Designing a minibinder against restriction endonuclease subunit S

The target is restriction endonuclease subunit S, or possibly one domain of it. The site of interest is a mostly helical surface, bordered by loops and strands, that mixes nonpolar and charged side chains.

Target sequence: MEEWKEYKISDVCKIRHGFAFKGAYFTNEKQPYICVTPGNFDIKGGFKLSKPKYYHGPIPNDYILNKDDLIVTMTDLSKDGDTLGYSAIIPQIRDITFLHNQRIGLVESIASNISKHFLYWVMRTPEYQKYIVNCCSGSTVKHTSPKLIGTYVFKAPDPETQEEIASLLNNLDAKIELNRRINDNLN

The starting binder, 88 residues long: MKNIEKVAEALVDEMIEKIVEEDIDYDEEDFKENEEEFIKEFYEFYKKKYGDDEDYEAFKKYIEKNFPPELLALLFPIAKKLYEELKQ

Backbone model:
């Protein structure tokens, strides 16, 4: 029987705030730059590209997101905080660069004994999200922070097992997305 | 029991089938309280799906080694999300 060890998020990674991009530079016209918002998170986590917020202003270099970056929501405008604290992985989309918005946390400096994709799935569990919502501030506009997210404690096995579990969950999630695309295409 | 992915897919499919057929809302705490019964049901479903001739005790040891409660806590939300997507 293998025992899983406890870890605190703040002990295994850092979460960095994004940049406050000026609203005057947002546009409805398609641009190669999309500012990531809480609206880019699916219910229960994962990345969703719907109603993208295009940007055509100055871009500080430190606030460009890369493929496979792990991000988390730190602000939620919904009634129930449906996305607050949930994680997503930045996708590769041709001719699109994603920008690190102030409301989004970037998970970086992940400890070598923690798989990024395992942590991604930890941050998609109902237990994690319930914890974040219970600790959040604001009644109408809900907020969390790197400090508050950092207090969450989770269990993890050895790194090889973490990768196996993450691969399994990724494969199941891909099956769900494939089924959704098939259903969307049926008449 | 050839790889963990096939076993996990069978587990997710069985959870979905139970939610649909029996209107059961499984969670981690309910699983822990009913673990033996759940593993027996999963064993019969897995055998039916893959035609595996493993006896129950060998299967139970494999599940207990590879599917600790922490892994099941990750799988349950996925099973419920898949059910919700299929139901619309």
């Amino acid at each position: 029987m293998e025992e899983w060890k406890e870890y605190k998020i703040s002990d295994v990674c850092k979460i960095r705030h994004g940049f406050a991009f000026k609203g005057a530079y947002f546009t409805n016209e398609k641009q190669p730059y999309i500012c990531v918002t809480p609206g880019n998170f699916d219910i229960k986590g994962g990345f969703k590209l719907s109603k993208p917020k295009y940007y055509h202003g100055p871009i500080p270099n430190d606030y460009i997101l890369n493929k496979d970056d792990l991000i988390v929501t730190m602000t939620d405008l919904s009634k129930d905080g449906d996305t607050l604290g949930y994680s997503a992985i930045i996708p590769q989309i041709r001719d699109i660069t994603f920008l690190h918005n102030q409301r989004i946390g970037l998970v970086e400096s992940i400890a070598s004994n923690i798989s990024k994709h395992f942590l991604y799935w930890v941050m998609r569990t109902p237990e994690y999200q319930k914890y974040i919502v219970n600790c959040c501030s604001g009644s109408t506009v809900k907020h969390t922070s790197p400090k508050l997210i950092g207090t969450y404690v989770f269990k993890a096995p050895d790194p090889e097992t973490q990768e196996e579990i993450a691969s399994l969950l990724n494969n199941l999630d891909a099956k769900i997305e494939l089924n959704r695309r098939i259903n969307d295409n049926l008449n | 029991m050839k790889n963990i992915e096939k076993v996990a897919e069978a587990l997710v499919d069985e959870m979905i089938e139970k939610i649909v057929e029996e209107d059961i809302d499984y969670d981690e705490e309910d699983f822990k309280e009913n673990e033996e019964e759940f593993i027996k049901e999963f064993y019969e479903f897995y055998k039916k799906k893959y035609g595996d001739d493993e006896d129950y005790e060998a299967f139970k040891k494999y599940i207990e080694k590879n599917f600790p409660p922490e892994l099941l806590a990750l799988l349950f939300p996925i099973a419920k999300k898949l059910y919700e997507e299929l139901k619309q």

All structures and outcomes here are computed, so every change in binding is a prediction rather than a measurement. Each trial mutates the working design, the best one so far, and is compared with it. At the outset, the model cannot place the binder on the target with confidence.

1. What does I78->E do in the binder's fourth helix? It scores below the starting design and is dropped. A branched nonpolar side chain becomes an acid, but neither version docks convincingly, so there are no contacts to explain the difference.

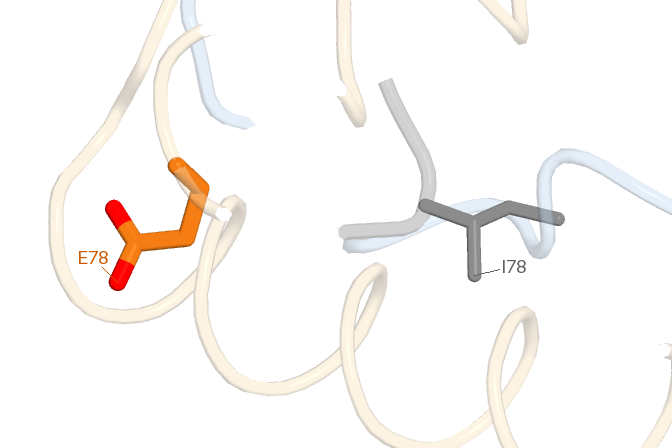
I78->E, with no target residue near enough to draw; close-ups show the old side chain in gray, the new in orange and target residues in blue. In every panel, a dashed line is a polar contact in that particular model; the text follows the consensus of the predictions, so the two can differ.

2. How about I39->L/Y56->F, in the second and third helices? The pair is predicted to impair binding, so the start stays. Both mutations are conservative, one shifting a branch point and the other removing a hydroxyl. The binder still has no reliable placement, and the cause is unclear.

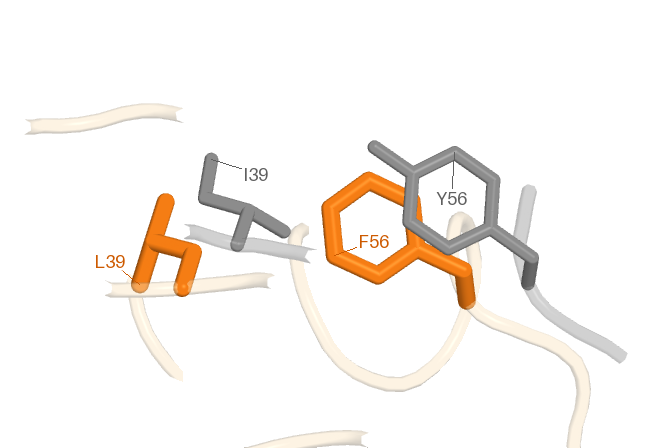
I39->L/Y56->F, with no target residue close enough to show.

3. What comes of L74->F, in the fourth helix? The variant is less likely to bind, by the model, and is set aside. Phenylalanine is larger and more rigid than leucine, but without a trustworthy complex we cannot say whether it crowds anything.

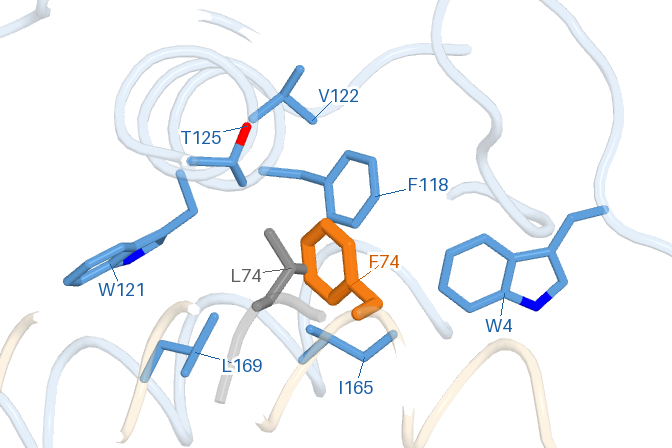
L74->F among target residues including W4, F118, W121 and L169.

4. And L82->Y/E85->P, near the end of that helix? Predicted binding is weaker, and neither mutation is kept. Proline lacks the backbone NH that helices use for hydrogen bonding, which might matter, but the docking remains uncertain and the two effects cannot be separated.

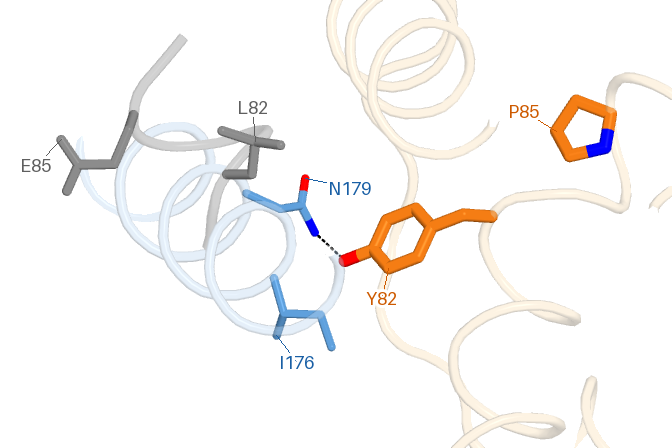
L82->Y/E85->P beside target I176 and N179.

5. How does E85->M fare alone? It scores below the start, which remains the working design. A negative charge gives way to a flexible nonpolar chain, again with no dependable interface to interpret.

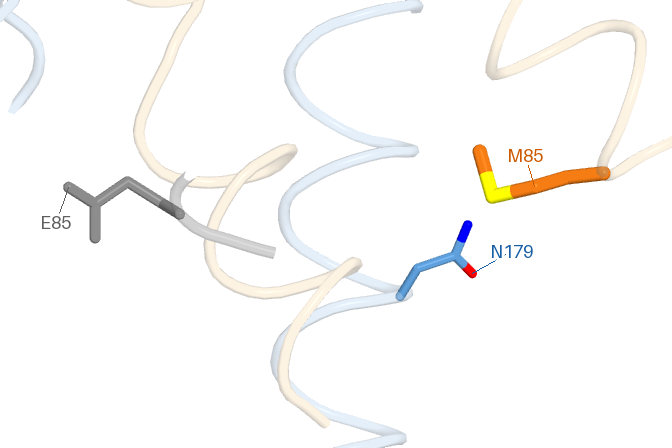
E85->M near target N179.

6. What happens with D27->S/K81->N? The pair is predicted to improve binding and becomes the working design. The binder now settles into a defined position, where N81, in the fourth helix, hydrogen-bonds to target K44 and rests against it. S27, in a loop, makes no lasting target contact. With target K44 and R124 nearby, exchanging a positive charge for a neutral amide plausibly relieves repulsion, though S27 could contribute indirectly.

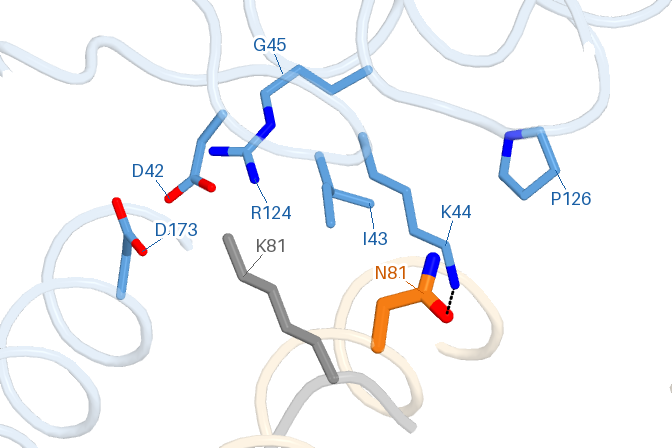
K81->N with nearby target residues including K44, R124 and P126.

7. What about the fourth-helix neighbors P77->L/I78->F? Predicted binding is much stronger, and both are carried forward. P77 touches only target P126, whereas L77 lies across T125, P126 and E127. I78 contacts target W121, T125 and L169; F78 gives up T125 but adds L172, D173 and I176. Elsewhere, binder E5 and E9 now meet target N171 and L172, respectively, and binder N81 gains a hydrogen bond to the backbone of target R124. The ring probably covers this largely nonpolar patch more fully, and losing proline may steady the helix, but neither mutation is tested alone.

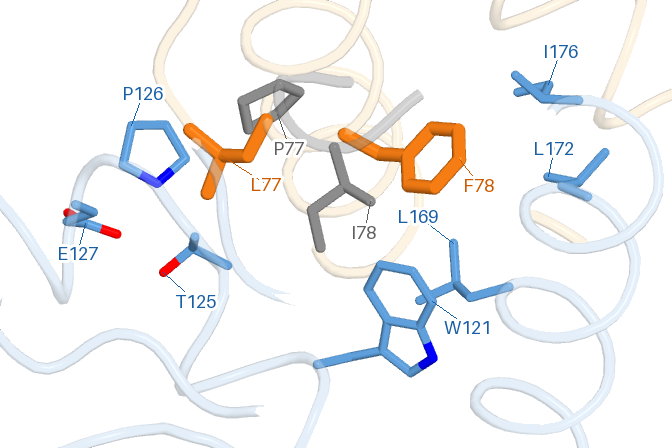
P77->L/I78->F against target W121, T125, P126, E127, L169, L172 and I176.

8. What is the effect of E5->D/L82->K, in the first and fourth helices? They are expected to enhance affinity, and both join the working design. The shorter D5 keeps the hydrogen bond to target N171, though in this model it no longer nestles against L168 and N171. K82 retains leucine's contact with target I176 and adds a salt bridge to D173, while coming close to the like-charged R124. Lysine's long carbon stem and charged tip seem to suit this mixed surface, although the credit may be shared.

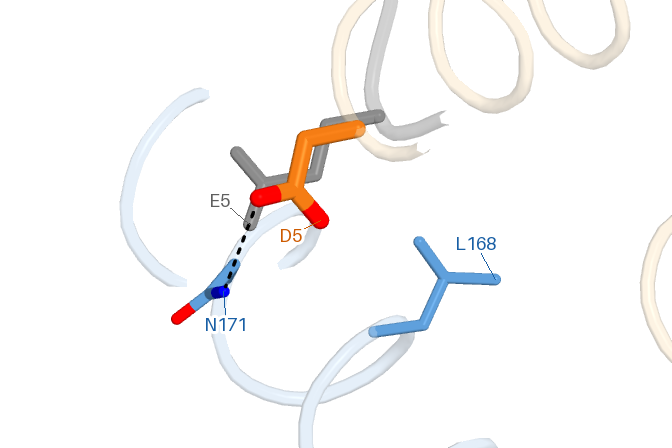
E5->D beside target L168 and N171.

9. Where does K32->D/L75->Q lead? The variant scores far below the working design and is discarded. The model can no longer place the binder reliably. K32, in the second helix, forms a salt bridge with target E3 and lies near the like-charged K155, so an acid would reverse both interactions. L75, in the fourth, only grazes target L169 and L172, but a polar replacement might disturb the binder's own packing. Either could be responsible.

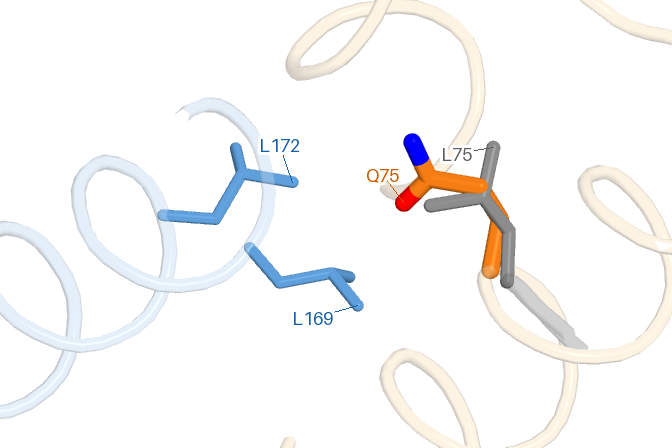
L75->Q near target L169 and L172.

10. What do E70->V/N81->F do, at opposite ends of the fourth helix? They are expected to reduce affinity sharply and are not kept. No convincing complex remains. In the working design, E70 leans on target W4, while N81 fits against target K44 and P126 and hydrogen-bonds to the R124 backbone. A phenyl ring cannot make that bond and needs more room, making F81 a reasonable suspect, though V70 may also contribute.

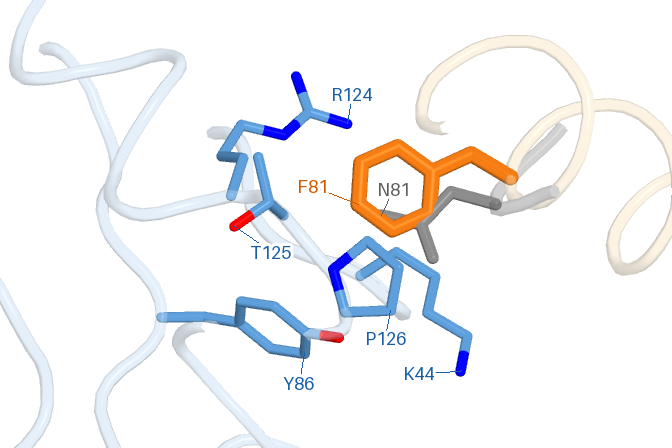
N81->F with target K44, Y86, R124, T125 and P126.

11. How does the same helix take L77->F/E84->M? Predicted binding weakens, so the working design stands. F77 covers the same target residues as leucine, T125, P126 and E127, and M84 merely brushes target K44, as glutamate does. The contacts offer no clear explanation, although losing an acid near that lysine could cost some attraction.

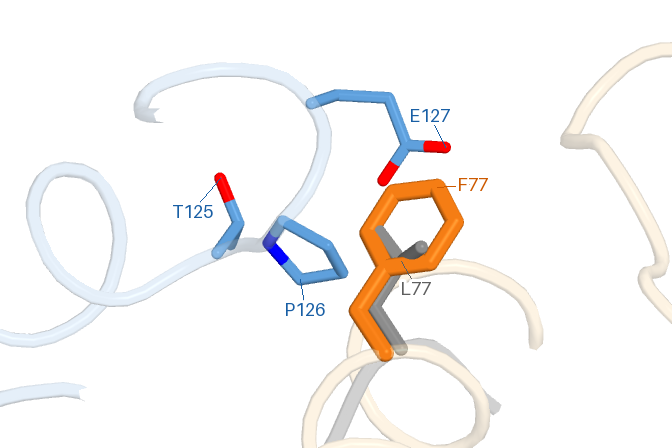
L77->F over target T125, P126 and E127.

12. What follows from I4->V/N81->Q? The binder is far less likely to bind, by the model, and both are dropped. In the first helix, V4 skims target L168 just as I4 does. Q81 hydrogen-bonds to the backbones of target K44 and R124 and still lies against K44, but loses P126. Binder L77 also loses P126, and binder A8 parts from target L172. Glutamine's extra carbon may nudge the binder out of its close fit despite those hydrogen bonds, though an effect of V4 cannot be excluded.

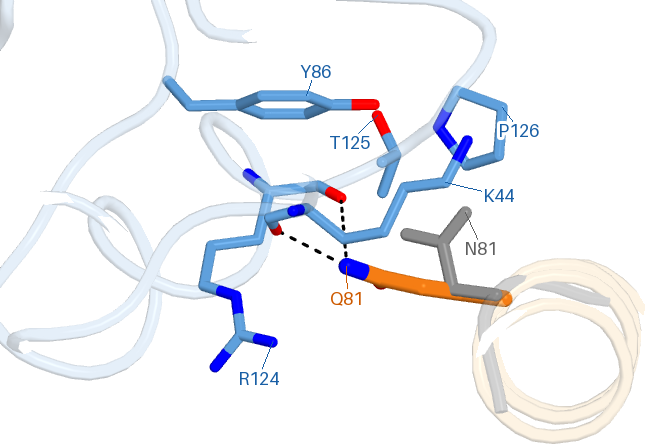
N81->Q with target K44, Y86, R124, T125 and P126.

13. Does I24->F, in a binder loop, make a difference? It scores above the working design and is kept. Neither side chain touches the target consistently, so the contacts do not explain the gain. An effect on the binder's own fold is possible.

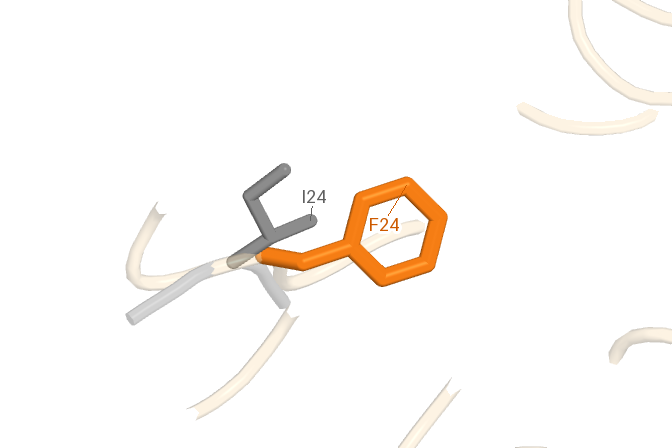
I24->F, with no target residue within drawing range.

14. What about L74->A/F78->I, a turn apart in the fourth helix? The pair is predicted to impair binding severely and is rejected. The docking becomes uncertain again. L74 sits against target F118 and L169, and F78 spans W121, L169, L172, D173 and I176. Shrinking both probably leaves too little nonpolar surface at the center of the interface, though their shares are unknown.

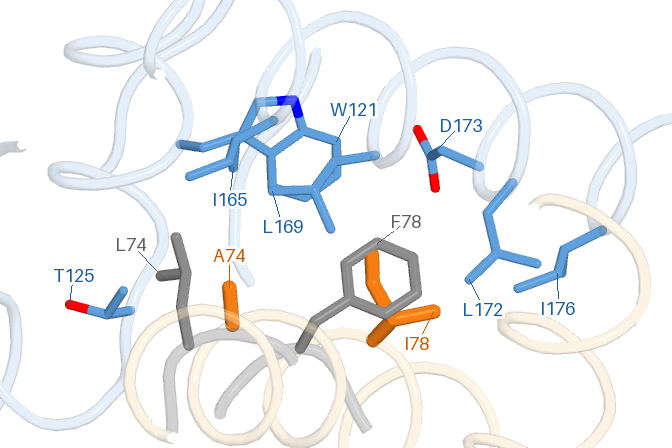
L74->A/F78->I facing target residues including W121, I165, L169 and L172.

15. And how does E70->V/L74->A fare? Predicted binding is much weaker, and the working design is unchanged. V70 still rests on target W4, but A74 makes no stable target contact. Binder E28 also loses its salt bridge to target K155, while binder L77 and N81 lose target E127 and P126, respectively. Alanine looks too short to reach F118 and L169, consistent with trial 14, although each mutation here appears only in pairs.

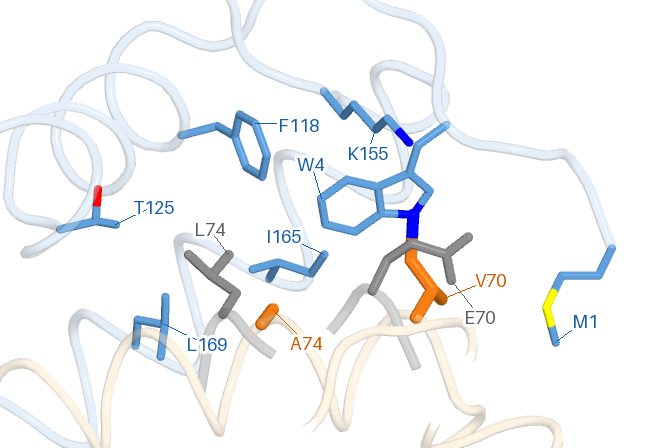
L74->A/E70->V with target residues including W4, F118, I165 and L169.

The best design overall comes from trial 13 and carries E5->D/I24->F/D27->S/P77->L/I78->F/K81->N/L82->K. It scores far above the start, and its interface is predicted with confidence.

Final sequence: MKNIDKVAEALVDEMIEKIVEEDFDYSEEDFKENEEEFIKEFYEFYKKKYGDDEDYEAFKKYIEKNFPPELLALLFLFAKNKYEELKQ

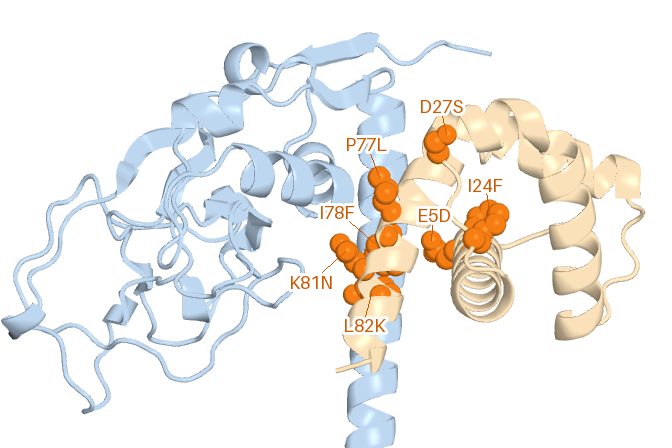
The final complex, with the target pale blue, the binder pale orange and side chains that differ from the start as orange spheres.

What does this target want from a binder? The predictions favor a nonpolar stripe along the binder's fourth helix: L71 against target W4 and I165, leucine at 74 against F118 and L169, leucine at 77 across T125 to E127, and an aromatic ring at 78 reaching from W121 to I176. Binder P69 and E70 extend this face toward target M1 and W4.

Around that stripe, they favor a short neutral amide at 81 for the backbone of target R124, and lysine at 82 for target D173. The first helix adds a second surface, with I4 and A8 on target L168, A8 also on L172, and D5 hydrogen-bonded to N171 and, in the final model, back against L168. Binder acids E9 and E28 pair with target K175 and K155, respectively.

The predictions argue against shrinking 74 or 78, placing a longer or bulkier residue at 81, or combining an acid at 32 with a polar residue at 75. Extra bulk is no general remedy either, since the variants that introduce phenylalanine at 74 or 77 score lower. Most of these lessons come from paired mutations, so they are firmer for the combinations than for any single residue.